The target is a bacterial glycosyltransferase 2-like domain-containing protein.

Target sequence: MRVGLVEPKISIIIPVYNVERYLRECLDSVVNQTLKDIEIICVNDGSTDGSPSILKDYASQDDRIVVINKKS

Starting nanobody, numbered sequentially along the chain: QVQLVETGGGSVQAGDSLTLSCAASERIDGFVRIGWYRQVPGKEREPVAALNIYRGRPNYADSVEGRFTISRDNAKNTMYLRMSSLKPEDTAVYYCAALVLTESLRLKYYWGQGTQVTVSS

Structure prediction before any mutation:
């Protein structure tokens, strides 16, 4: 996996804003893709719901997930 | 547009150490990932080391693990590759690279012009 994290084959960008109701399903779908050599860039656009906590949980369990917290 | 400038290349003997620097025209703490690549003539450019800015954990190609260290100095907008225990097979042109997320949520790579490292036995 370390070589894949140096240069993943695909980078997926997921914009996140107040989507706590759907976010786990979305992330599960992406994490379980058949192509494993991926980078998952979640861009939190100042969510005020549980979205940031969900992102933190997923990132703690999957090194491919990167969380970027934007200030609005 | 981000500009990257490598310095520190040169000719050294096997077993020597060398540190490459890459100065960025913008703040590197706003990048997604920084890295070093290398290319031997006639071969594809290959990744050597990468550091995801938001995770902070570096990753290395197997061939350099334990010998090379990627690091950064945010105040100087500079990334580094410290290369130790150099071998003739490390001879290549080394490029720094930055992965930047644009305001329109697109990923764009920026590349330096490259610096030659030559390791003699």
């Amino acid at each position: 996996m370390r070589v894949g994290l140096v240069e993943p084959k695909i980078s997926i960008i997921i914009p996140v804003y107040n989507v706590e109701r759907y976010l786990r399903e979305c992330l599960d779908s992406v994490v379980n893709q058949t192509l494993k050599d991926i980078e998952i860039i979640c861009v939190n656009d100042g969510s005020t719901d549980g979205s940031p906590s969900i992102l933190k949980d997923y990132a703690s369990q999957d090194d491919r997930i990167v969380v970027i917290n934007k200030k609005s | 547009q981000v500009q990257l400038v490598e310095t520190g290349g040169g000719s050294v003997q096997a077993g020597d150490s060398l540190t490459l620097s890459c100065a960025a025209s913008e703040r590197i703490d706003g990048f997604v990932r920084i890295g070093w690549y290398r290319q031997v003539p006639g071969k594809e450019r290959e990744p050597v080391a990468a550091l995801n800015i938001y995770r902070g954990r570096p990753n290395y190609a197997d061939s350099v693990e334990g010998r090379f260290t990627i690091s950064r100095d945010n105040a100087k907008n500079t990334m580094y590759l410290r290369m130790s225990s150099l071998k003739p097979e490390d001879t290549a042109v080394y490029y720094c690279a930055a992965l930047v997320l644009t305001e329109s949520l697109r990923l764009k790579y920026y590349w330096g012009q490259g610096t030659q490292v030559t390791v003699s036995s």

Every structure and binding outcome described here is a computational prediction, and none comes from an assay.

Predicted affinity for the V32Y mutant rises sharply over that of the starting design. In the binder's CDR1, valine only grazes the target's strand residues I41 and I68. Tyrosine lies against both, reaches target V66 and E39, and hydrogen bonds to E39, although binder R33 loses touch with target P8. The ring probably covers the nonpolar strand surface while its hydroxyl meets the neighbouring carboxylate. This mutant becomes the incumbent, the design on which the next replacement is made.

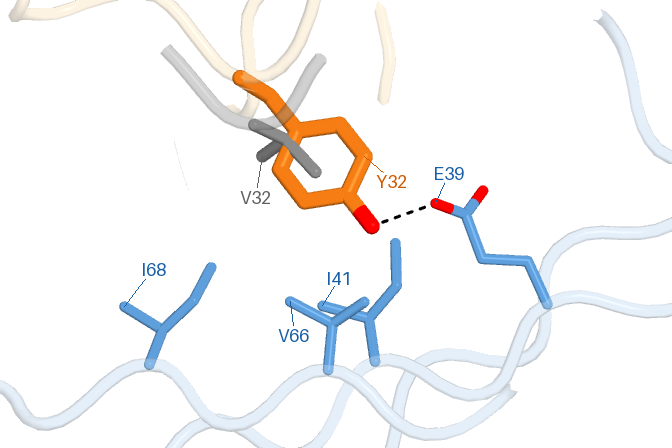
V32Y, with the old side chain in gray, the new one in orange, and target E39, I41, V66 and I68 in blue. In every panel, a dashed line is a polar contact in that particular model; only those that persist from model to model count as bonds in the text.

For Y54G, in CDR2, the predicted verdict is a severely impaired binder. The tyrosine rests against target V66 and I68, and with glycine the nanobody cannot be placed reliably on the target. Losing the ring or loosening the backbone may be more than this particular design can absorb, but there are no new contacts to check that against. The incumbent stays.

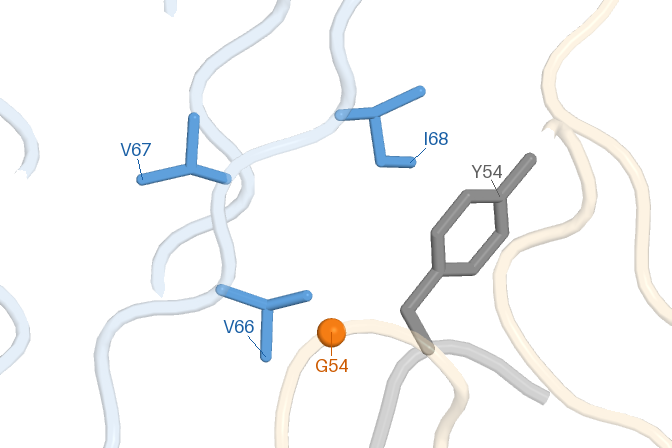
Y54G, shown with target V66, V67 and I68.

N52Y, also in CDR2, is probably a worse binder. Asparagine brushes target E39 and V66, and tyrosine makes only glancing contact with target G4, P8 and E39. Meanwhile binder R33 loses its salt bridge to E39, and binder Y37 and A50 come away from target E7 and V6 respectively. The larger side chain seems to disturb its neighbours without finding a seat of its own, and N52 is kept.

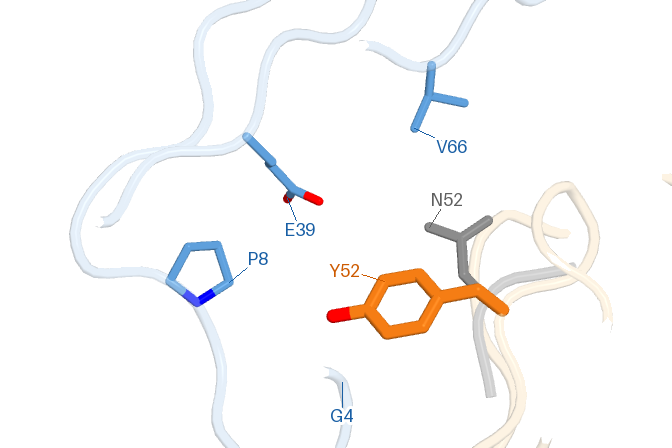
N52Y among target G4, P8, E39 and V66.

The thing to know about Y109R is that it is predicted to strengthen the interaction with the target. This CDR3 tyrosine hydrogen bonds to E7, in a target loop, and arginine turns that contact into a salt bridge. Pairing the glutamate with a full positive charge is the likely source of the gain. The incumbent is now V32Y/Y109R.

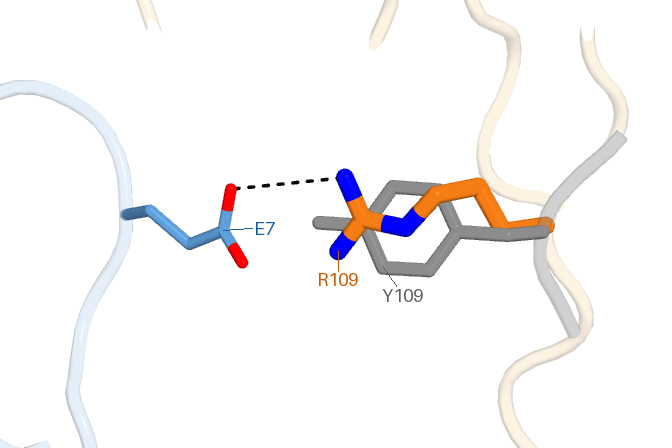
Y109R beside target E7.

Predicted affinity for the D29E mutant stays about the same. Neither aspartate nor glutamate at this CDR1 position keeps up any contact with the target, so an extra methylene with the same charge presumably has little to act on. The replacement is not carried forward.

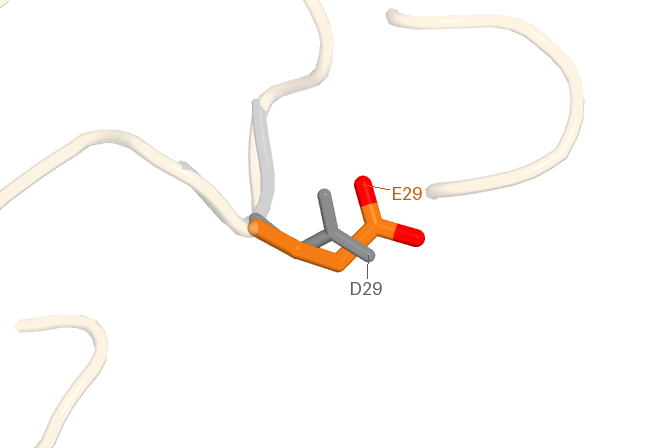
D29E, with no target residue near enough to draw.

On L107F, the computed verdict is an impaired binder. Leucine at this CDR3 position sits against target I41, as does phenylalanine, and binder L105 even gains a contact with target I13. The contacts therefore do not explain the loss. A flat, rigid ring may fit this aliphatic surface less well than leucine, which stays in the incumbent.

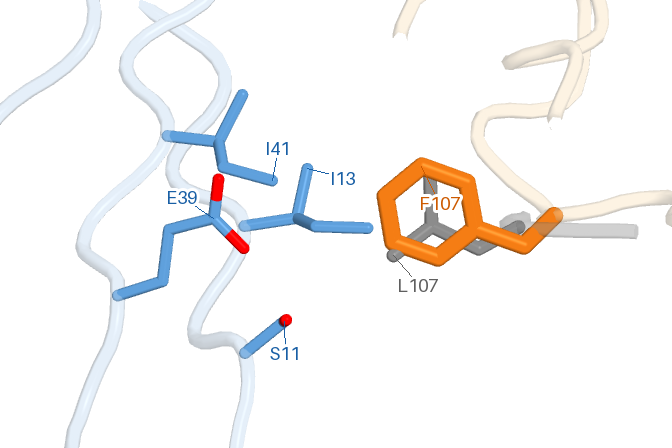
L107F with target S11, I13, E39 and I41.

L105V, nearby in CDR3, is expected to bind less well. Leucine spans target P15 and V43, whereas valine holds on to V43 alone. Valine is just as nonpolar in character but a carbon shorter, so the likely problem is its reach. The incumbent keeps L105.

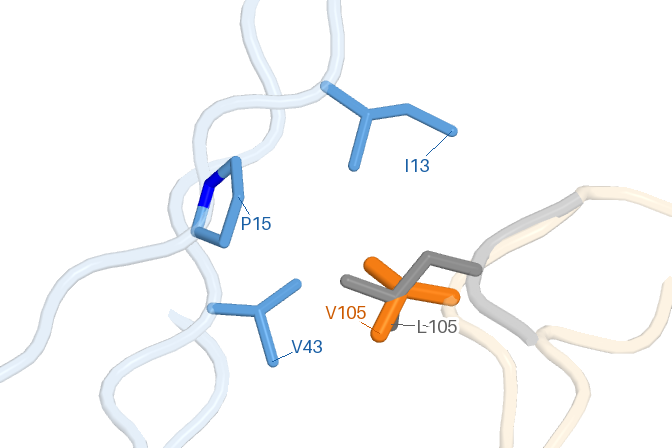
L105V with target I13, P15 and V43.

G30S, as modelled, leaves the interaction with the target essentially alone. This CDR1 position has no lasting target contact as either glycine or serine. The loop appears to accept a small side chain without profiting from it, and the incumbent is unchanged.

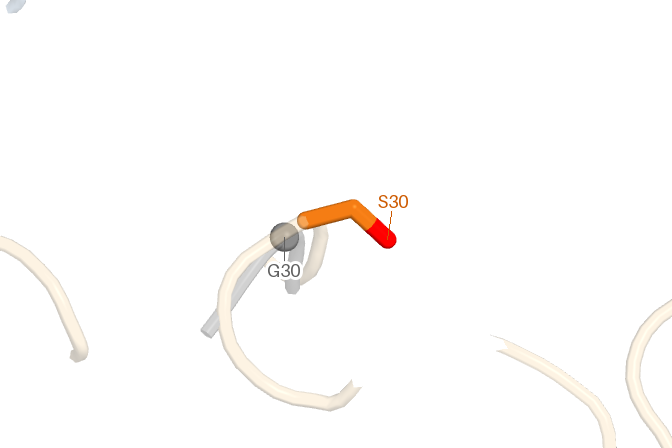
G30S, with no target residue within drawing distance.

Predicted affinity for Y54G, made this time on the V32Y/Y109R incumbent, stays about the same. Glycine gives up the ring's contacts with target V66 and I68. Binder Y32, Y37 and A50 also lose their nonpolar contacts with target V66, E7 and V6 respectively, while binder R33 gains a salt bridge to E7. The same replacement was very costly before R109 was present, which suggests that charge pairing at E7 now steadies the complex enough to spare the ring. A replacement's effect can depend on its background. The incumbent retains Y54.

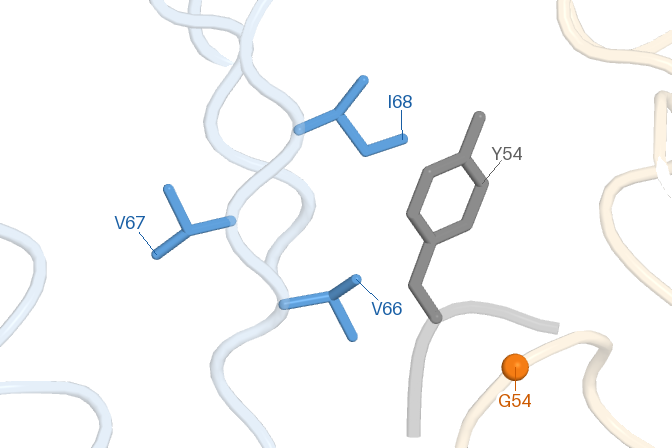
Y54G in the V32Y/Y109R background, with target V66, V67 and I68.

The predicted verdict on N59R is an equivalent binder. Arginine preserves this CDR2 position's contacts with target loop residues L5 and V6 and adds a salt bridge to target D63. The cost of stripping water from the charges and ordering a long side chain may cancel the attraction, so a new salt bridge need not mean a gain. N59 stays.

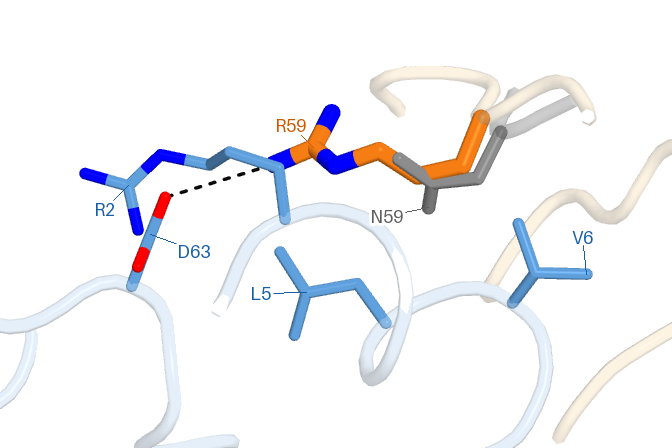
N59R with target R2, L5, V6 and D63.

Y32I, back in CDR1, is probably a worse binder. Isoleucine keeps the contact with target I68 but loses those with E39, I41 and V66, including the hydrogen bond. Binder R33 regains target P8, and binder R55 hydrogen bonds to the backbone of target A59, apparently without making up the difference. Hydrophobicity alone seems a poor substitute for tyrosine's length and hydroxyl, and the mutant is set aside.

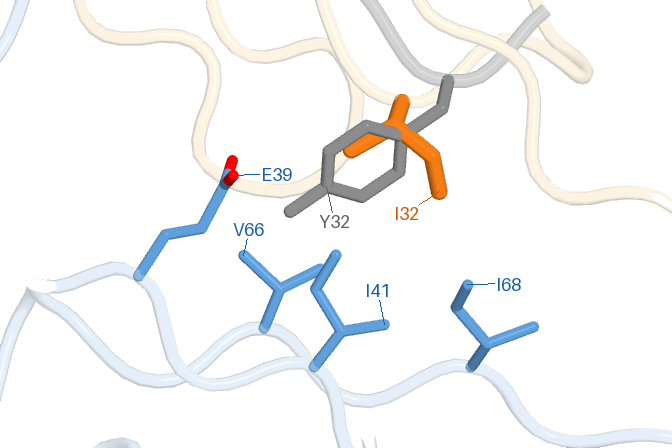
Y32I with target E39, I41, V66 and I68.

What matters about L101S is that it greatly weakens the predicted interaction. This CDR3 leucine only skims target I13, I41, V43 and I68, yet the serine mutant yields no dependable arrangement of the complex. Such light contacts hardly account for so large a loss. Leucine may shield the hydrophobic patch from water or support the shape of CDR3, and a small polar residue would do either poorly. L101 is retained.

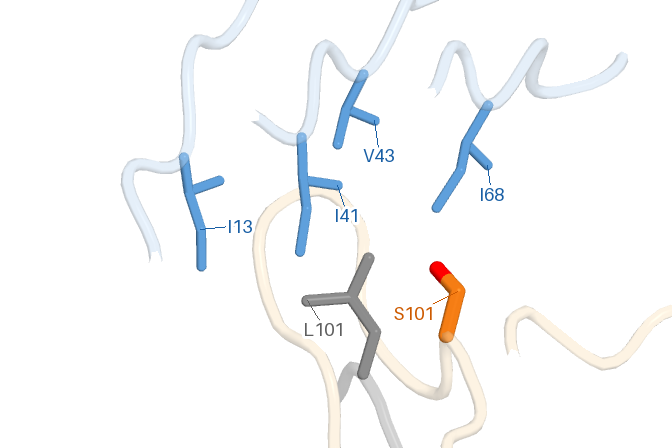
L101S with target I13, I41, V43 and I68.

Predicted affinity for the Y32D mutant falls steeply. Where tyrosine bonds to target E39 and covers I41, V66 and I68, aspartate leaves the binding geometry too uncertain to read. A plausible cause is that it brings a short, negatively charged side chain to a surface made of a glutamate and nonpolar residues. The incumbent stands.

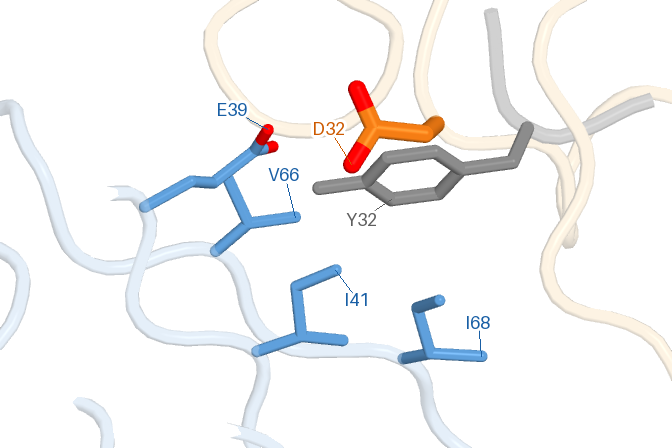
Y32D with target E39, I41, V66 and I68.

R109K comes out of the calculation as an equivalent binder. Lysine in this CDR3 position forms a salt bridge to target E7, just as arginine does. That suggests the positive charge matters more than the particular shape of arginine's guanidinium group. With no clear gain, R109 remains.

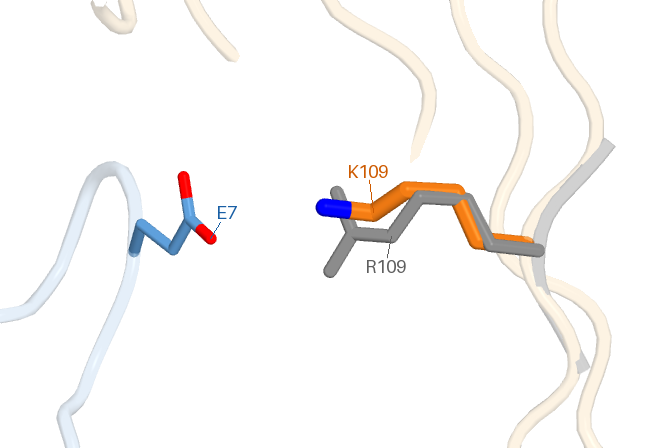
R109K beside target E7.

Y54F is probably a neutral change for binding. Phenylalanine lies against target V66 and I68 as the CDR2 tyrosine does, so the hydroxyl appears to contribute little. This agrees with the incumbent's tolerance of glycine at the same position. The replacement is not adopted.

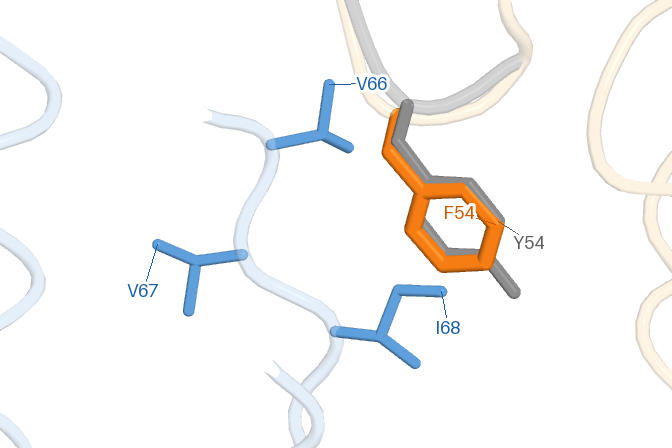
Y54F with target V66, V67 and I68.

The point about L107W is that it weakens the modelled interaction. Tryptophan still meets target I41 from CDR3, but contacts shift elsewhere. Binder P47 moves from target V6 to L5, and binder Y32 and Y37 no longer rest on target V66 and E7 respectively. Binder R33 gains a salt bridge to E7, and binder L105 reaches target I13. The bulky indole may fit only by nudging the whole interface, and leucine is kept.

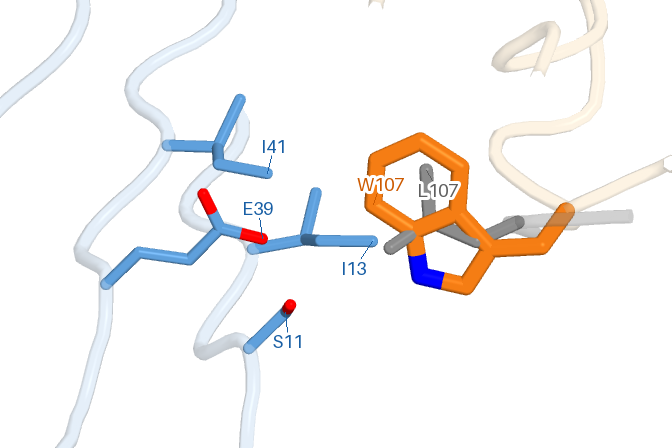
L107W with target S11, I13, E39 and I41.

Predicted affinity for the L107I mutant goes down. Isoleucine trades target I41 for I13, which binder L105 now touches too. Since isoleucine is the same size as leucine, bulk cannot explain all the losses at this position, and since the aromatic mutants keep I41, neither can that contact. The most consistent reading is that the site prefers leucine's particular shape. The incumbent is unchanged.

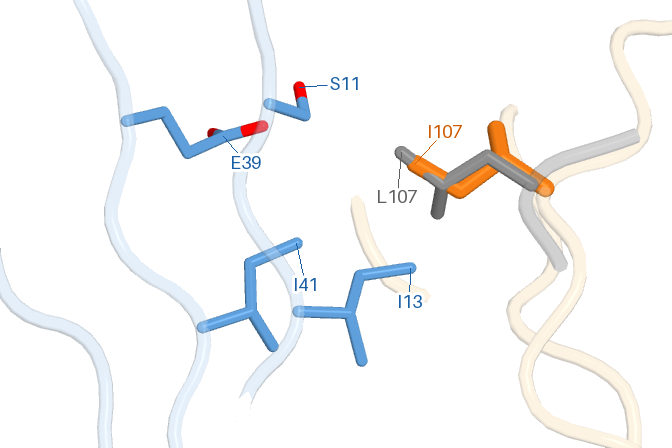
L107I with target S11, I13, E39 and I41.

Y32R is expected to be a much worse binder. Arginine could in principle pair with target E39, but it only grazes I68, and the tyrosine's hydrogen bond and close contacts disappear. Binder Y37, A50 and N59 also lose contact with target E7, V6 and L5 respectively, though binder R33 gains a salt bridge to E7. Taken with the aspartate result, this suggests that the largely nonpolar site suits neither charge. Y32 stays.

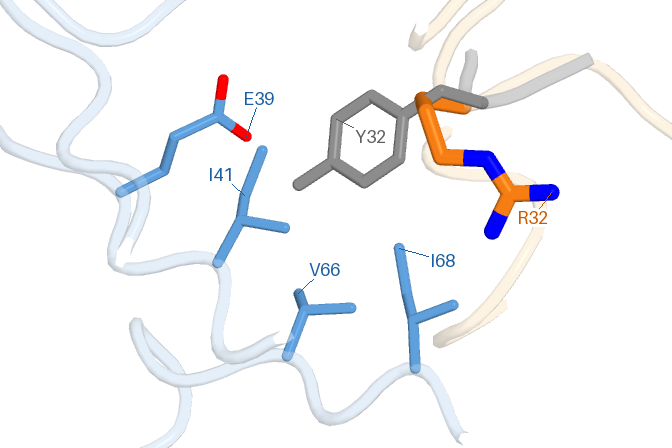
Y32R with target E39, I41, V66 and I68.

The thing to know about R55D is that it is predicted to improve binding. In the incumbent this CDR2 arginine leans on target V66, and the salt bridge it made to target D63 in the starting design is already gone. Aspartate has no persistent target contact. Binder R33 gains a salt bridge to target E7, while binder Y32, Y37 and A50 lose their nonpolar contacts with target V66, E7 and V6. Those same shifts accompany the neutral Y54G mutant, so the contacts leave the gain unexplained. This mutant becomes the incumbent.

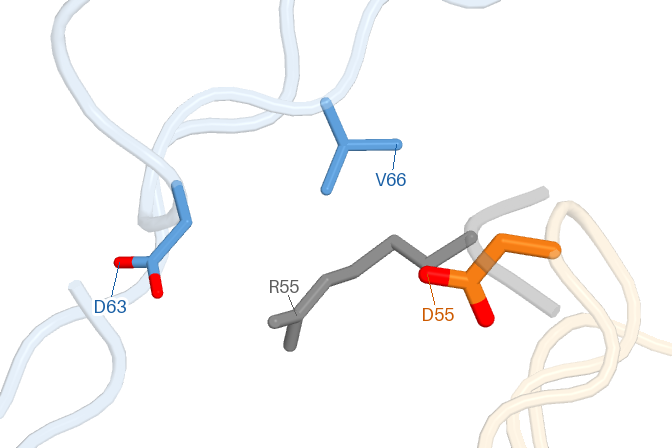
R55D with target D63 and V66.

The best design overall is V32Y/R55D/Y109R, which has a confidently modelled interface and is predicted to bind far better than the starting nanobody.

Final sequence: QVQLVETGGGSVQAGDSLTLSCAASERIDGFYRIGWYRQVPGKEREPVAALNIYDGRPNYADSVEGRFTISRDNAKNTMYLRMSSLKPEDTAVYYCAALVLTESLRLKRYWGQGTQVTVSS

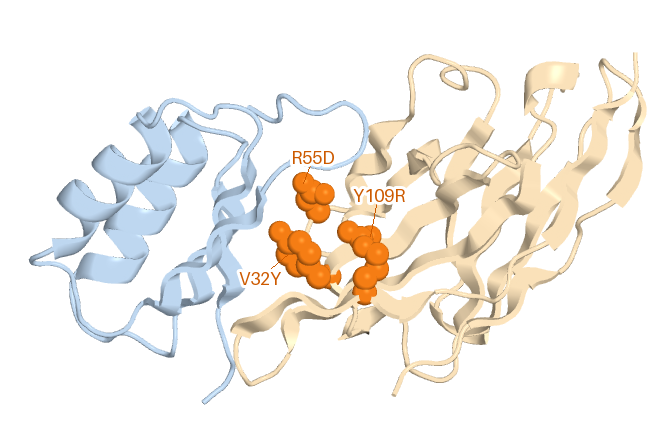
The whole final complex, with the target in pale blue, the binder in pale orange and the V32Y/R55D/Y109R side chains as orange spheres.

The predictions favor a binder that covers the target's nonpolar strand surface and gives the nearby glutamates suitable partners. At binder position 32, tyrosine does both, lying against target I41 and I68 and hydrogen bonding to E39. Position 109 does best with a positive charge, arginine or lysine, opposite target E7. Leucine is preferred at 105, where it spans target P15 and V43, and at 107, where it meets target I13 and I41. L101 is also worth keeping despite its light contacts.

Around this core, binder R33 forms salt bridges to target E7 and E39, framework Y37 hydrogen bonds to E7, and framework P47 rests on target V6, though none of these is tested by replacement. Binder Y54 touches target V66 but appears dispensable once R109 is present, and binder N59 touches target V6 and gains nothing from becoming arginine. Aspartate is favored over arginine at 55 for reasons that remain unclear, while small changes at 29 and 30 make little difference.

The predictions argue against a charged or smaller aliphatic residue at 32, a bulky ring at 52, a small polar residue at 101, a shorter side chain at 105, and an aromatic or beta-branched one at 107.